# Side-chain swaps in a minibinder against bacterial 1-deoxy-D-xylulose-5-phosphate synthase

Target sequence: MPSKSSTQSRIIWIECKGDDGIVGPARIGRVTFSKSGKSLYYRGDRFVTLAGQGFKSNYMRVGTHEHYWISRCRKDGRDALYNTDIVIDDEVQEEYWTEIRKKAENVNISCFQATGKTTR

Starting binder: QSPSLEEILEELREEIRAYFSSPEGFEELQRFFQQFNRQLLVNSDGDDDDEYEELYDELRIEIYDYFDR

Co-folded model of the target and the binder:
């Protein structure tokens, strides 16, 4: 896996789109980026930008037809557009709750259901 | 009398939405939004995101509504 200096890894929202391309399960995990962000790396996989050509998606996992919506994790936790289930990768769980969400009382939560911003 | 600032901004939103409802305008909006999202992924430290959150949400919802037509 190509690496940059350790200061460029981030905790990121990674939503796999389902077979219909609308919504699927999401993970919160640690990601590293190429300088432009056209490639990113997560759990040994490379993802490349769809360059604006995705249906409700912005990245594709290289070597597959899987499309993703990949975005920053928000402080307020309102990352999901549609209702979906989230799994937080173990290695980022404490940091996600304490540093991004500022909700240290939640540090033992490893998965949750996100309420989407729309119900369509 | 004169419209409020909020009314002016609402009317501007509707005019922009109308342009971006065309296929050409929609392609421009989607490219802009994905570049915007990519810049946030790469450049943001997470400390200044509140000022972009409303714009980000508005743009994403507009794009997804267009796809649902």

All structures and binding effects described here were predicted by computer, not measured in a laboratory.

## L40D+S44L+R60I+F67D

In the starting binder, L40 grazed target R10 and R72, and the S44 backbone hydrogen-bonded to R10. Binder R60 lay against target W69 and L81 and bonded to the D79 backbone, while binder F67 rested on target F55.

Predicted binding was reduced, and the start remained the working design. The variant had no reliable pose, so no swap could be singled out, although trading two hydrophobic residues for aspartates may have contributed.

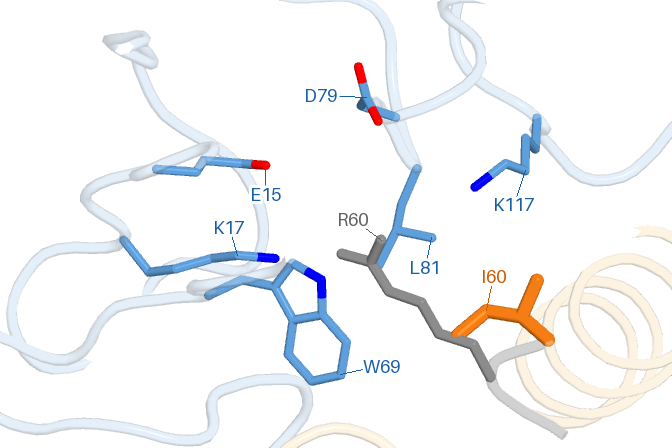
R60I is shown with the old side chain in gray, the new one in orange, and target residues including K17, W69, L81 and K117 in blue. Dashes in these pictures mark polar contacts in a single prediction; the discussion ignores those that don't recur across predictions.

## R38K

Binder R38, in helix 2, hydrogen-bonded to the backbone of target S36 and leaned on G37 and K38 in the same loop.

The lysine variant came out behind in the prediction and was dropped. Its placement was uncertain, leaving no contacts to explain the loss. Keeping the positive charge was evidently not enough.

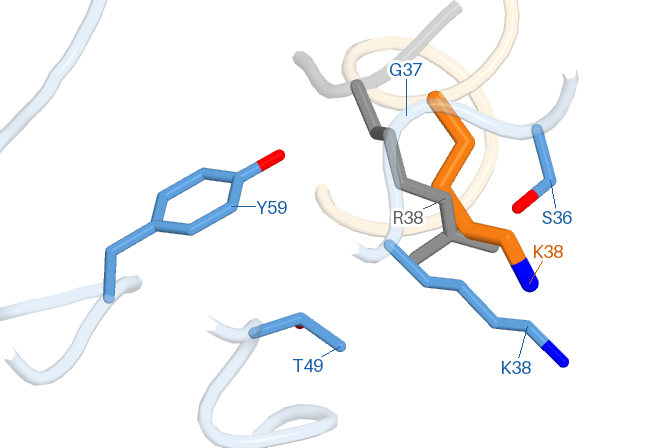
R38K is laid onto the earlier pose, beside target S36, G37, K38 and Y59.

## R60Q

Besides touching target W69, L81 and D79, binder R60 in helix 3 held its positive charge close to target K17 and K117.

Computed binding went up, and R60Q entered the working design. Glutamine kept the L81 contact and hydrogen-bonded to K117. The likely reason was that a neutral amide relieved the repulsion and turned a neighboring lysine into a partner.

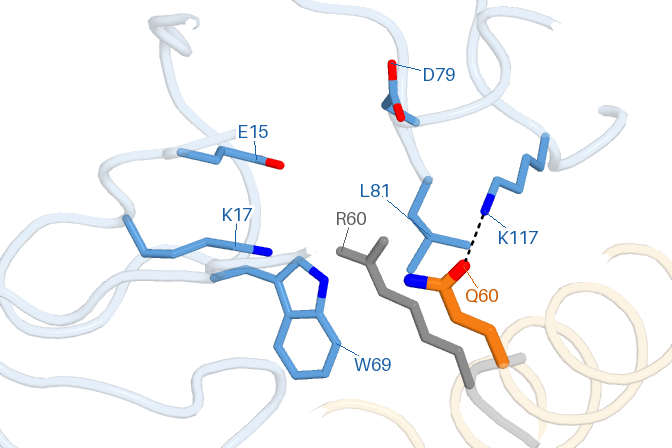
R60Q is shown among target K17, W69, D79, L81 and K117.

## N37I

Binder N37, in helix 2, sat against target W69 and hydrogen-bonded to the backbone of I70, in a strand.

This variant was expected to be a much weaker binder and was discarded. It could not be placed with confidence. Isoleucine has no side-chain donor or acceptor, so it probably left that backbone group without a partner.

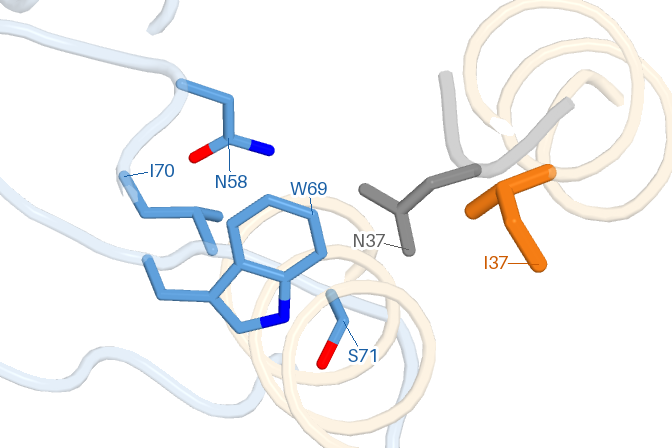
N37I is overlaid on the earlier pose, with target N58, W69, I70 and S71.

## D49N

Binder D49, in helix 3, lay along target R72 and formed a salt bridge with it.

Predicted binding was essentially unchanged, and the working design kept its aspartate. N49 made no lasting contact with the target, while contacts shifted elsewhere, including a new bond from the binder's L40 backbone to target R10. The salt bridge seemed dispensable, as solvent-exposed ion pairs often are.

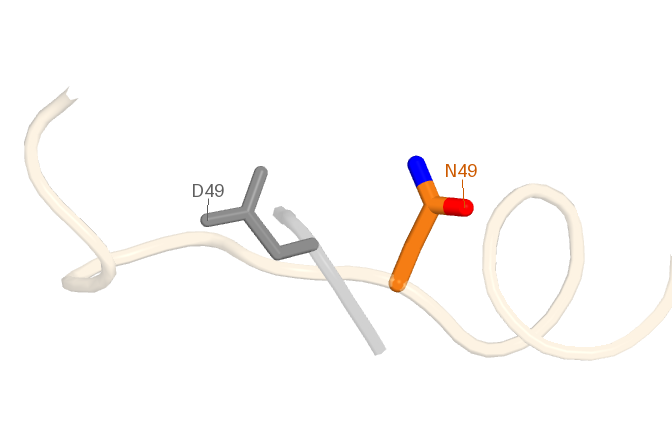
D49N is shown with the old binder laid onto the new pose and no target residue near enough to draw.

## Q30D+N37E+S44A+G46E

Binder Q30 now only brushed target G52 and G54, while binder N37 held its contacts with target W69 and I70. In the binder's loop, S44 lay loosely by target R10 and R72, and G46 by R72 and K75.

Computed binding went down sharply, no dependable pose emerged, and the set was rejected. Losing N37 was a plausible cause, given the isoleucine result, but the other swaps could also have mattered.

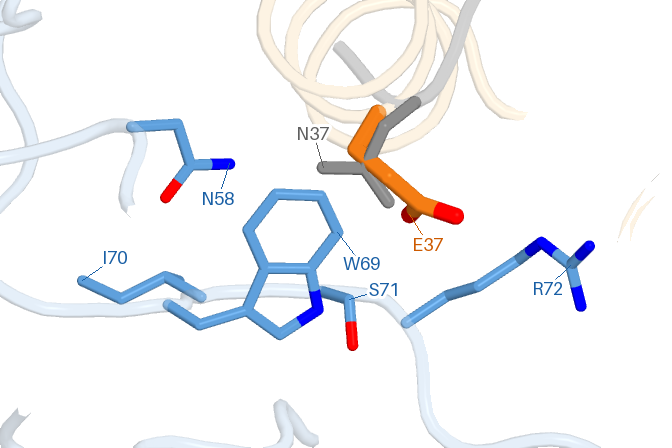
N37E is shown near target N58, W69, I70, S71 and R72.

## R38W+D49E+E53D+Y56N

Binder R38 had only glancing contact around the target's S36–K38 loop, as did binder Y56 around target W69. Binder D49 formed a salt bridge with target R72, and binder E53 with both R72 and R74.

Together these swaps were expected to hurt, and none was carried forward. With no trustworthy pose and so many changes at once, the result said little about any one of them.

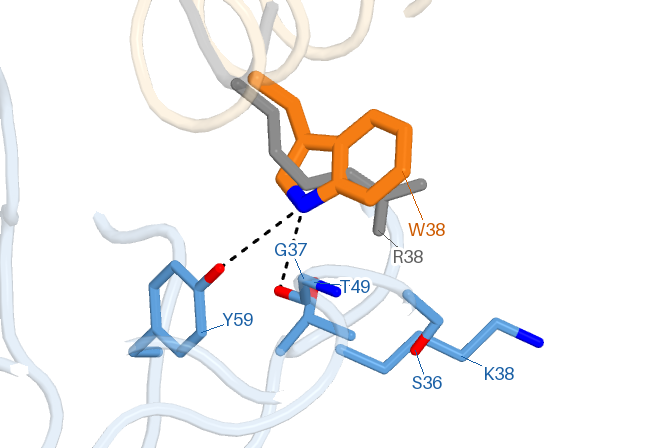
R38W is shown beside target S36, G37, K38, T49 and Y59.

## Y64V

Binder Y64, late in helix 3, rested its ring against target K56 and L81.

Valine came out ahead in the prediction and joined the working design. It touched the same residues, while binder I61 lost contact with target K117. The contacts did not explain the gain, though a compact hydrophobic side chain may have fitted this patch more easily.

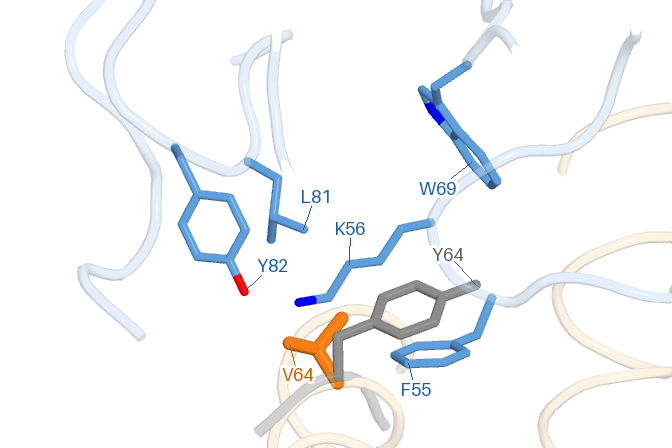
Y64V is shown with target F55, K56, W69, L81 and Y82.

## D49E

In the updated working design, binder D49 had no persistent contact with the target.

Lengthening it to glutamate reduced predicted binding, so aspartate stayed. E49 did reach target R72 and form a salt bridge, which left the decline unexplained. As D49N had suggested, an ion pair at this position was a poor guide to the outcome.

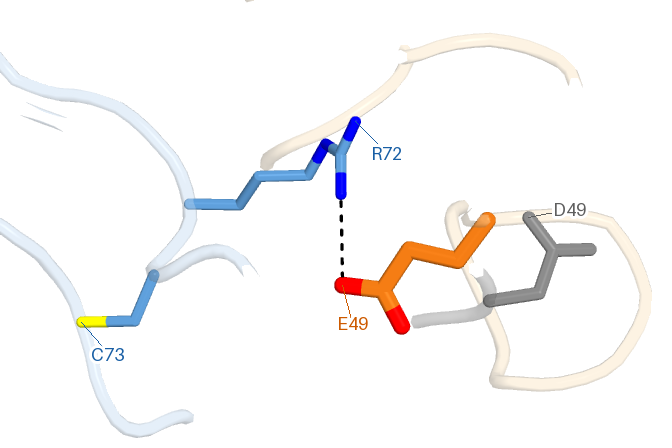
D49E is shown by target R72 and C73, with the old binder laid onto the new pose.

## F33I

The binder's F33, in helix 2, lay against the indole ring of target W69.

Computed binding fell steeply, and the swap was not kept. The variant had no well-defined pose. Isoleucine is also hydrophobic, so the loss probably reflected shape: its branched side chain lacks the broad, flat face of an aromatic ring.

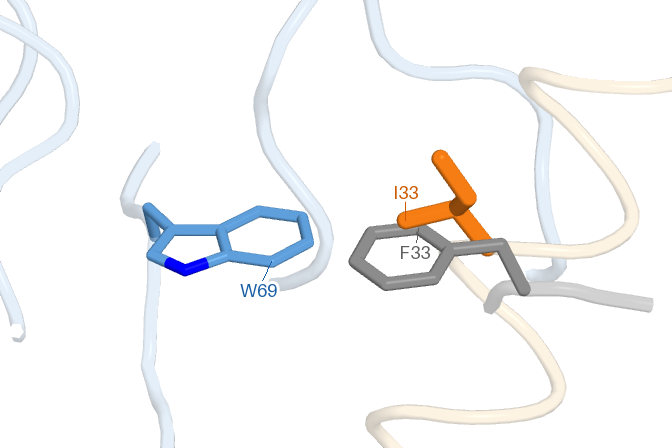
F33I is shown next to target W69.

## S44P+D45Y+E53D+I61L

In the binder's loop, the S44 backbone bonded to target R10, and D45 had no regular partner. In helix 3, E53 lay against target R74, close to the like-charged D76, and I61 only skimmed target K117.

This variant was expected to be a stronger binder, and all four swaps went into the working design. P44 only brushed target R10, but Y45 touched target P2 and bonded to its backbone. D53 formed salt bridges with target R72 and R74, and L61 reached target T118. The binder's L40 and G46 backbones also gained bonds to target R10 and R72, respectively.

A stiffer loop, added packing or better charge pairing could each have helped. E53D had also been part of a losing set, a reminder that a group's result does not grade its members.

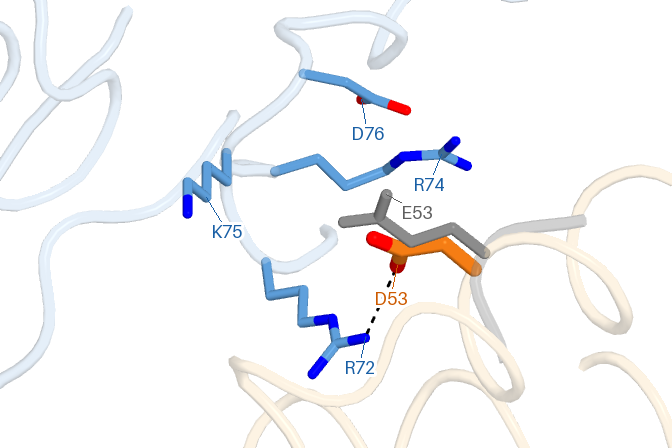
E53D is shown with target R72, R74, K75 and D76.

## F33V

The binder's F33 still had target W69 as its partner.

Valine came out far behind in the prediction, and phenylalanine stayed. V33 made no steady contact with the target. Binder Q30 also lost target G54, and binder I63 and V64 lost target F55. Together with F33I, this suggested that the ring both covered W69 and helped seat the neighboring parts of the helices.

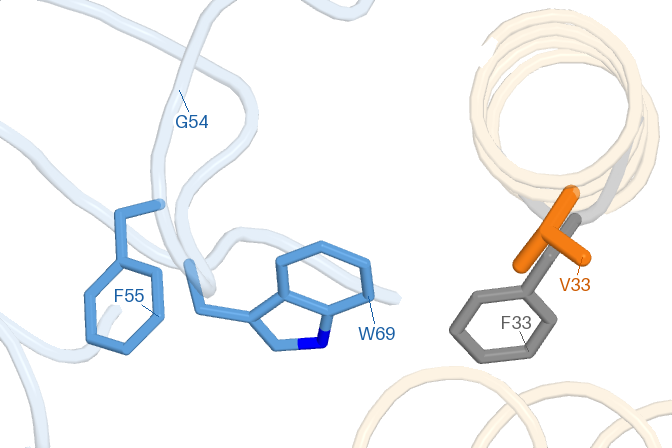
F33V is shown near target G54, F55 and W69.

## Y45F

Binder Y45 touched target P2, near the N-terminus, and hydrogen-bonded to its backbone.

Removing the hydroxyl was expected to hurt badly, so tyrosine was retained. No reliable pose was found. Since the ring itself was unchanged, the hydroxyl probably mattered as a hydrogen-bonding group, although its partner on a likely mobile tail was uncertain.

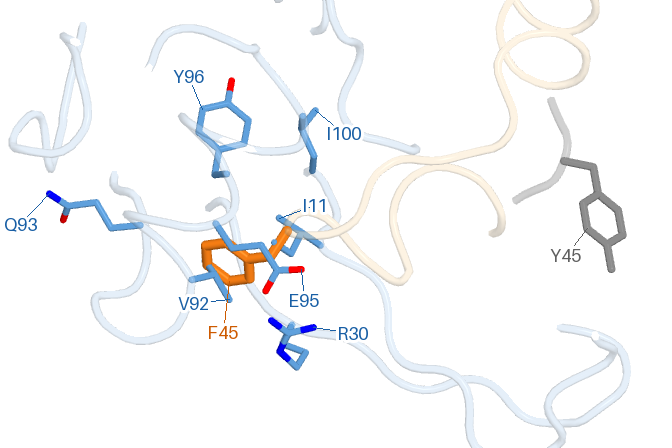
Y45F is laid onto the earlier pose, near target residues including I11, V92, Y96 and I100.

## P44Q

Binder P44 made only faint contact with target R10.

Predicted binding was greatly reduced, and proline stayed in the working design. The glutamine variant could not be positioned with confidence. Such a light contact hardly accounted for the loss. More likely, proline's restricted backbone held the loop in a shape that presented its neighbors to the target.

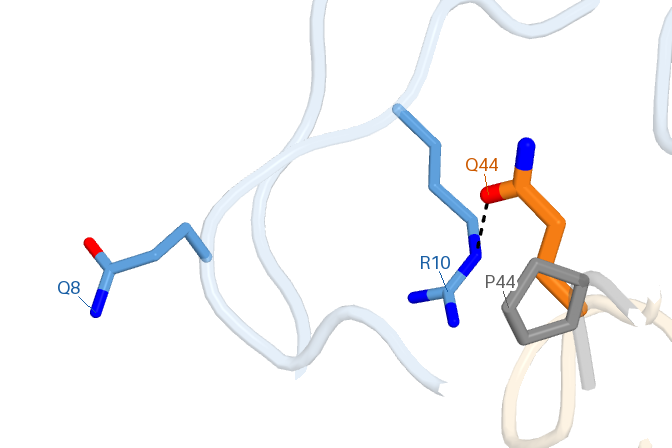
P44Q is shown beside target Q8 and R10.

## N43I

Binder N43, at the start of the loop, lay at the edge of contact with target R10.

Predicted binding improved, and isoleucine was carried forward. The I43 backbone hydrogen-bonded to R10, and binder Y45 now bonded to the backbone of target C73 and nestled against K75 and I100. Some contacts disappeared, including binder D47's salt bridge with target R10. Because the new bond at position 43 came from the backbone, the benefit probably arose from reshaping the loop.

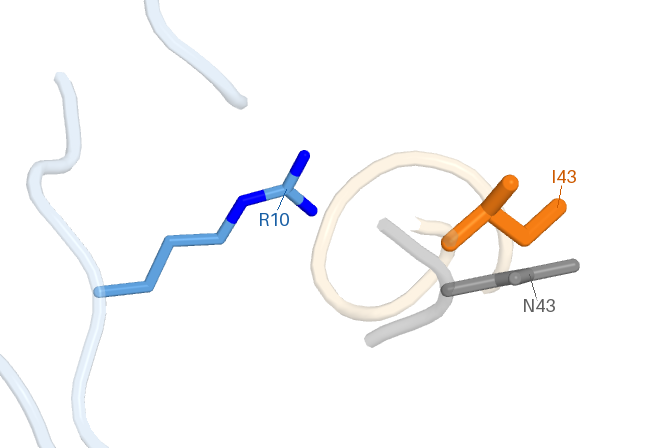
N43I is shown next to target R10.

## L40Y

Binder L40, near the end of helix 2, bonded to target R10 through its backbone and laid its side chain against target R72.

Computed binding went down, so leucine remained. Y40 still touched R72 but lost the R10 bond, while binder I43 and Y45 picked up contacts with R72. The larger ring may have nudged the helix end and loop out of their favored arrangement.

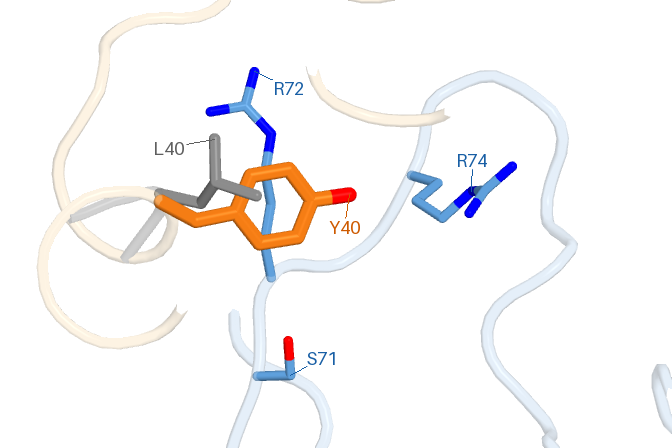
L40Y is shown with target S71, R72 and R74.

## R38Q

Binder R38 had only marginal contact with target S36, G37, K38, T49 and Y59.

The glutamine variant came out about level in the prediction and was not adopted. Q38 hydrogen-bonded to the target's G37 backbone and to Y59, which it also lay against, but binder L41 lost its Y59 contact. These changes may have canceled out. A positive charge did not appear necessary here, and the earlier loss with lysine remained unexplained.

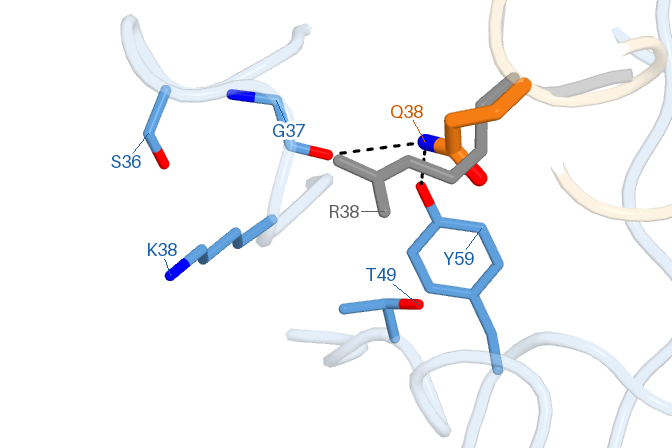
R38Q is shown among target S36, G37, K38, T49 and Y59.

## What the predictions favor against this target

The best design carried N43I+S44P+D45Y+E53D+R60Q+I61L+Y64V. It had a confidently modeled interface and was expected to be a much stronger binder than the start.

Final binder: QSPSLEEILEELREEIRAYFSSPEGFEELQRFFQQFNRQLLVIPYGDDDDEYDELYDELQLEIVDYFDR

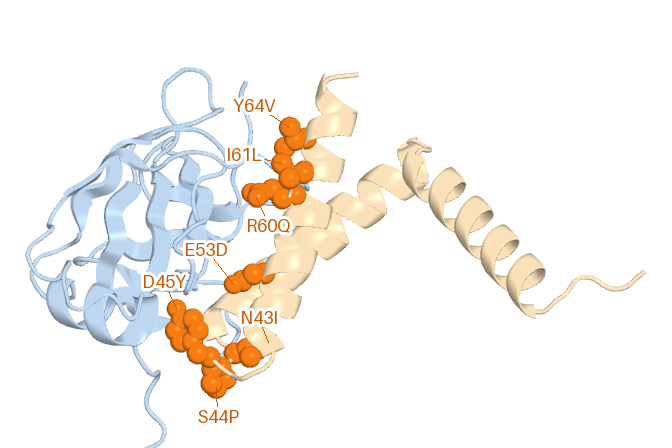
The final complex is shown with the target in pale blue, the binder in pale orange, and side chains that differ from the start as orange spheres.

In binder helix 2, the predictions favored an aromatic ring at 33 against target W69, and asparagine at 37 to bond with the target's I70 backbone. Leucine was preferred to tyrosine at 40. Binder L41 filled a largely hydrophobic patch formed by target I12, F33, Y59, I70 and S71, though it was never varied.

In the binder's loop, the favored run was I43, P44 and Y45. It offered backbone to target R10 and a hydroxyl-bearing ring to the region around target C73, K75 and I100.

In helix 3, binder D53 and D57 faced the target's basic surface around R72, R74, R78 and K117, although neither was tested alone. Neutral, polar glutamine was favored at 60, beside target K117, and compact valine at 64. Binder I63, V64 and F67 together covered target F55.

The predictions argued against branched aliphatic residues at binder positions 33 and 37, arginine at 60, and giving up either P44 or the Y45 hydroxyl. They also gave no reward for extra polar contacts at 38 or 49, where new bonds left computed binding level or lower.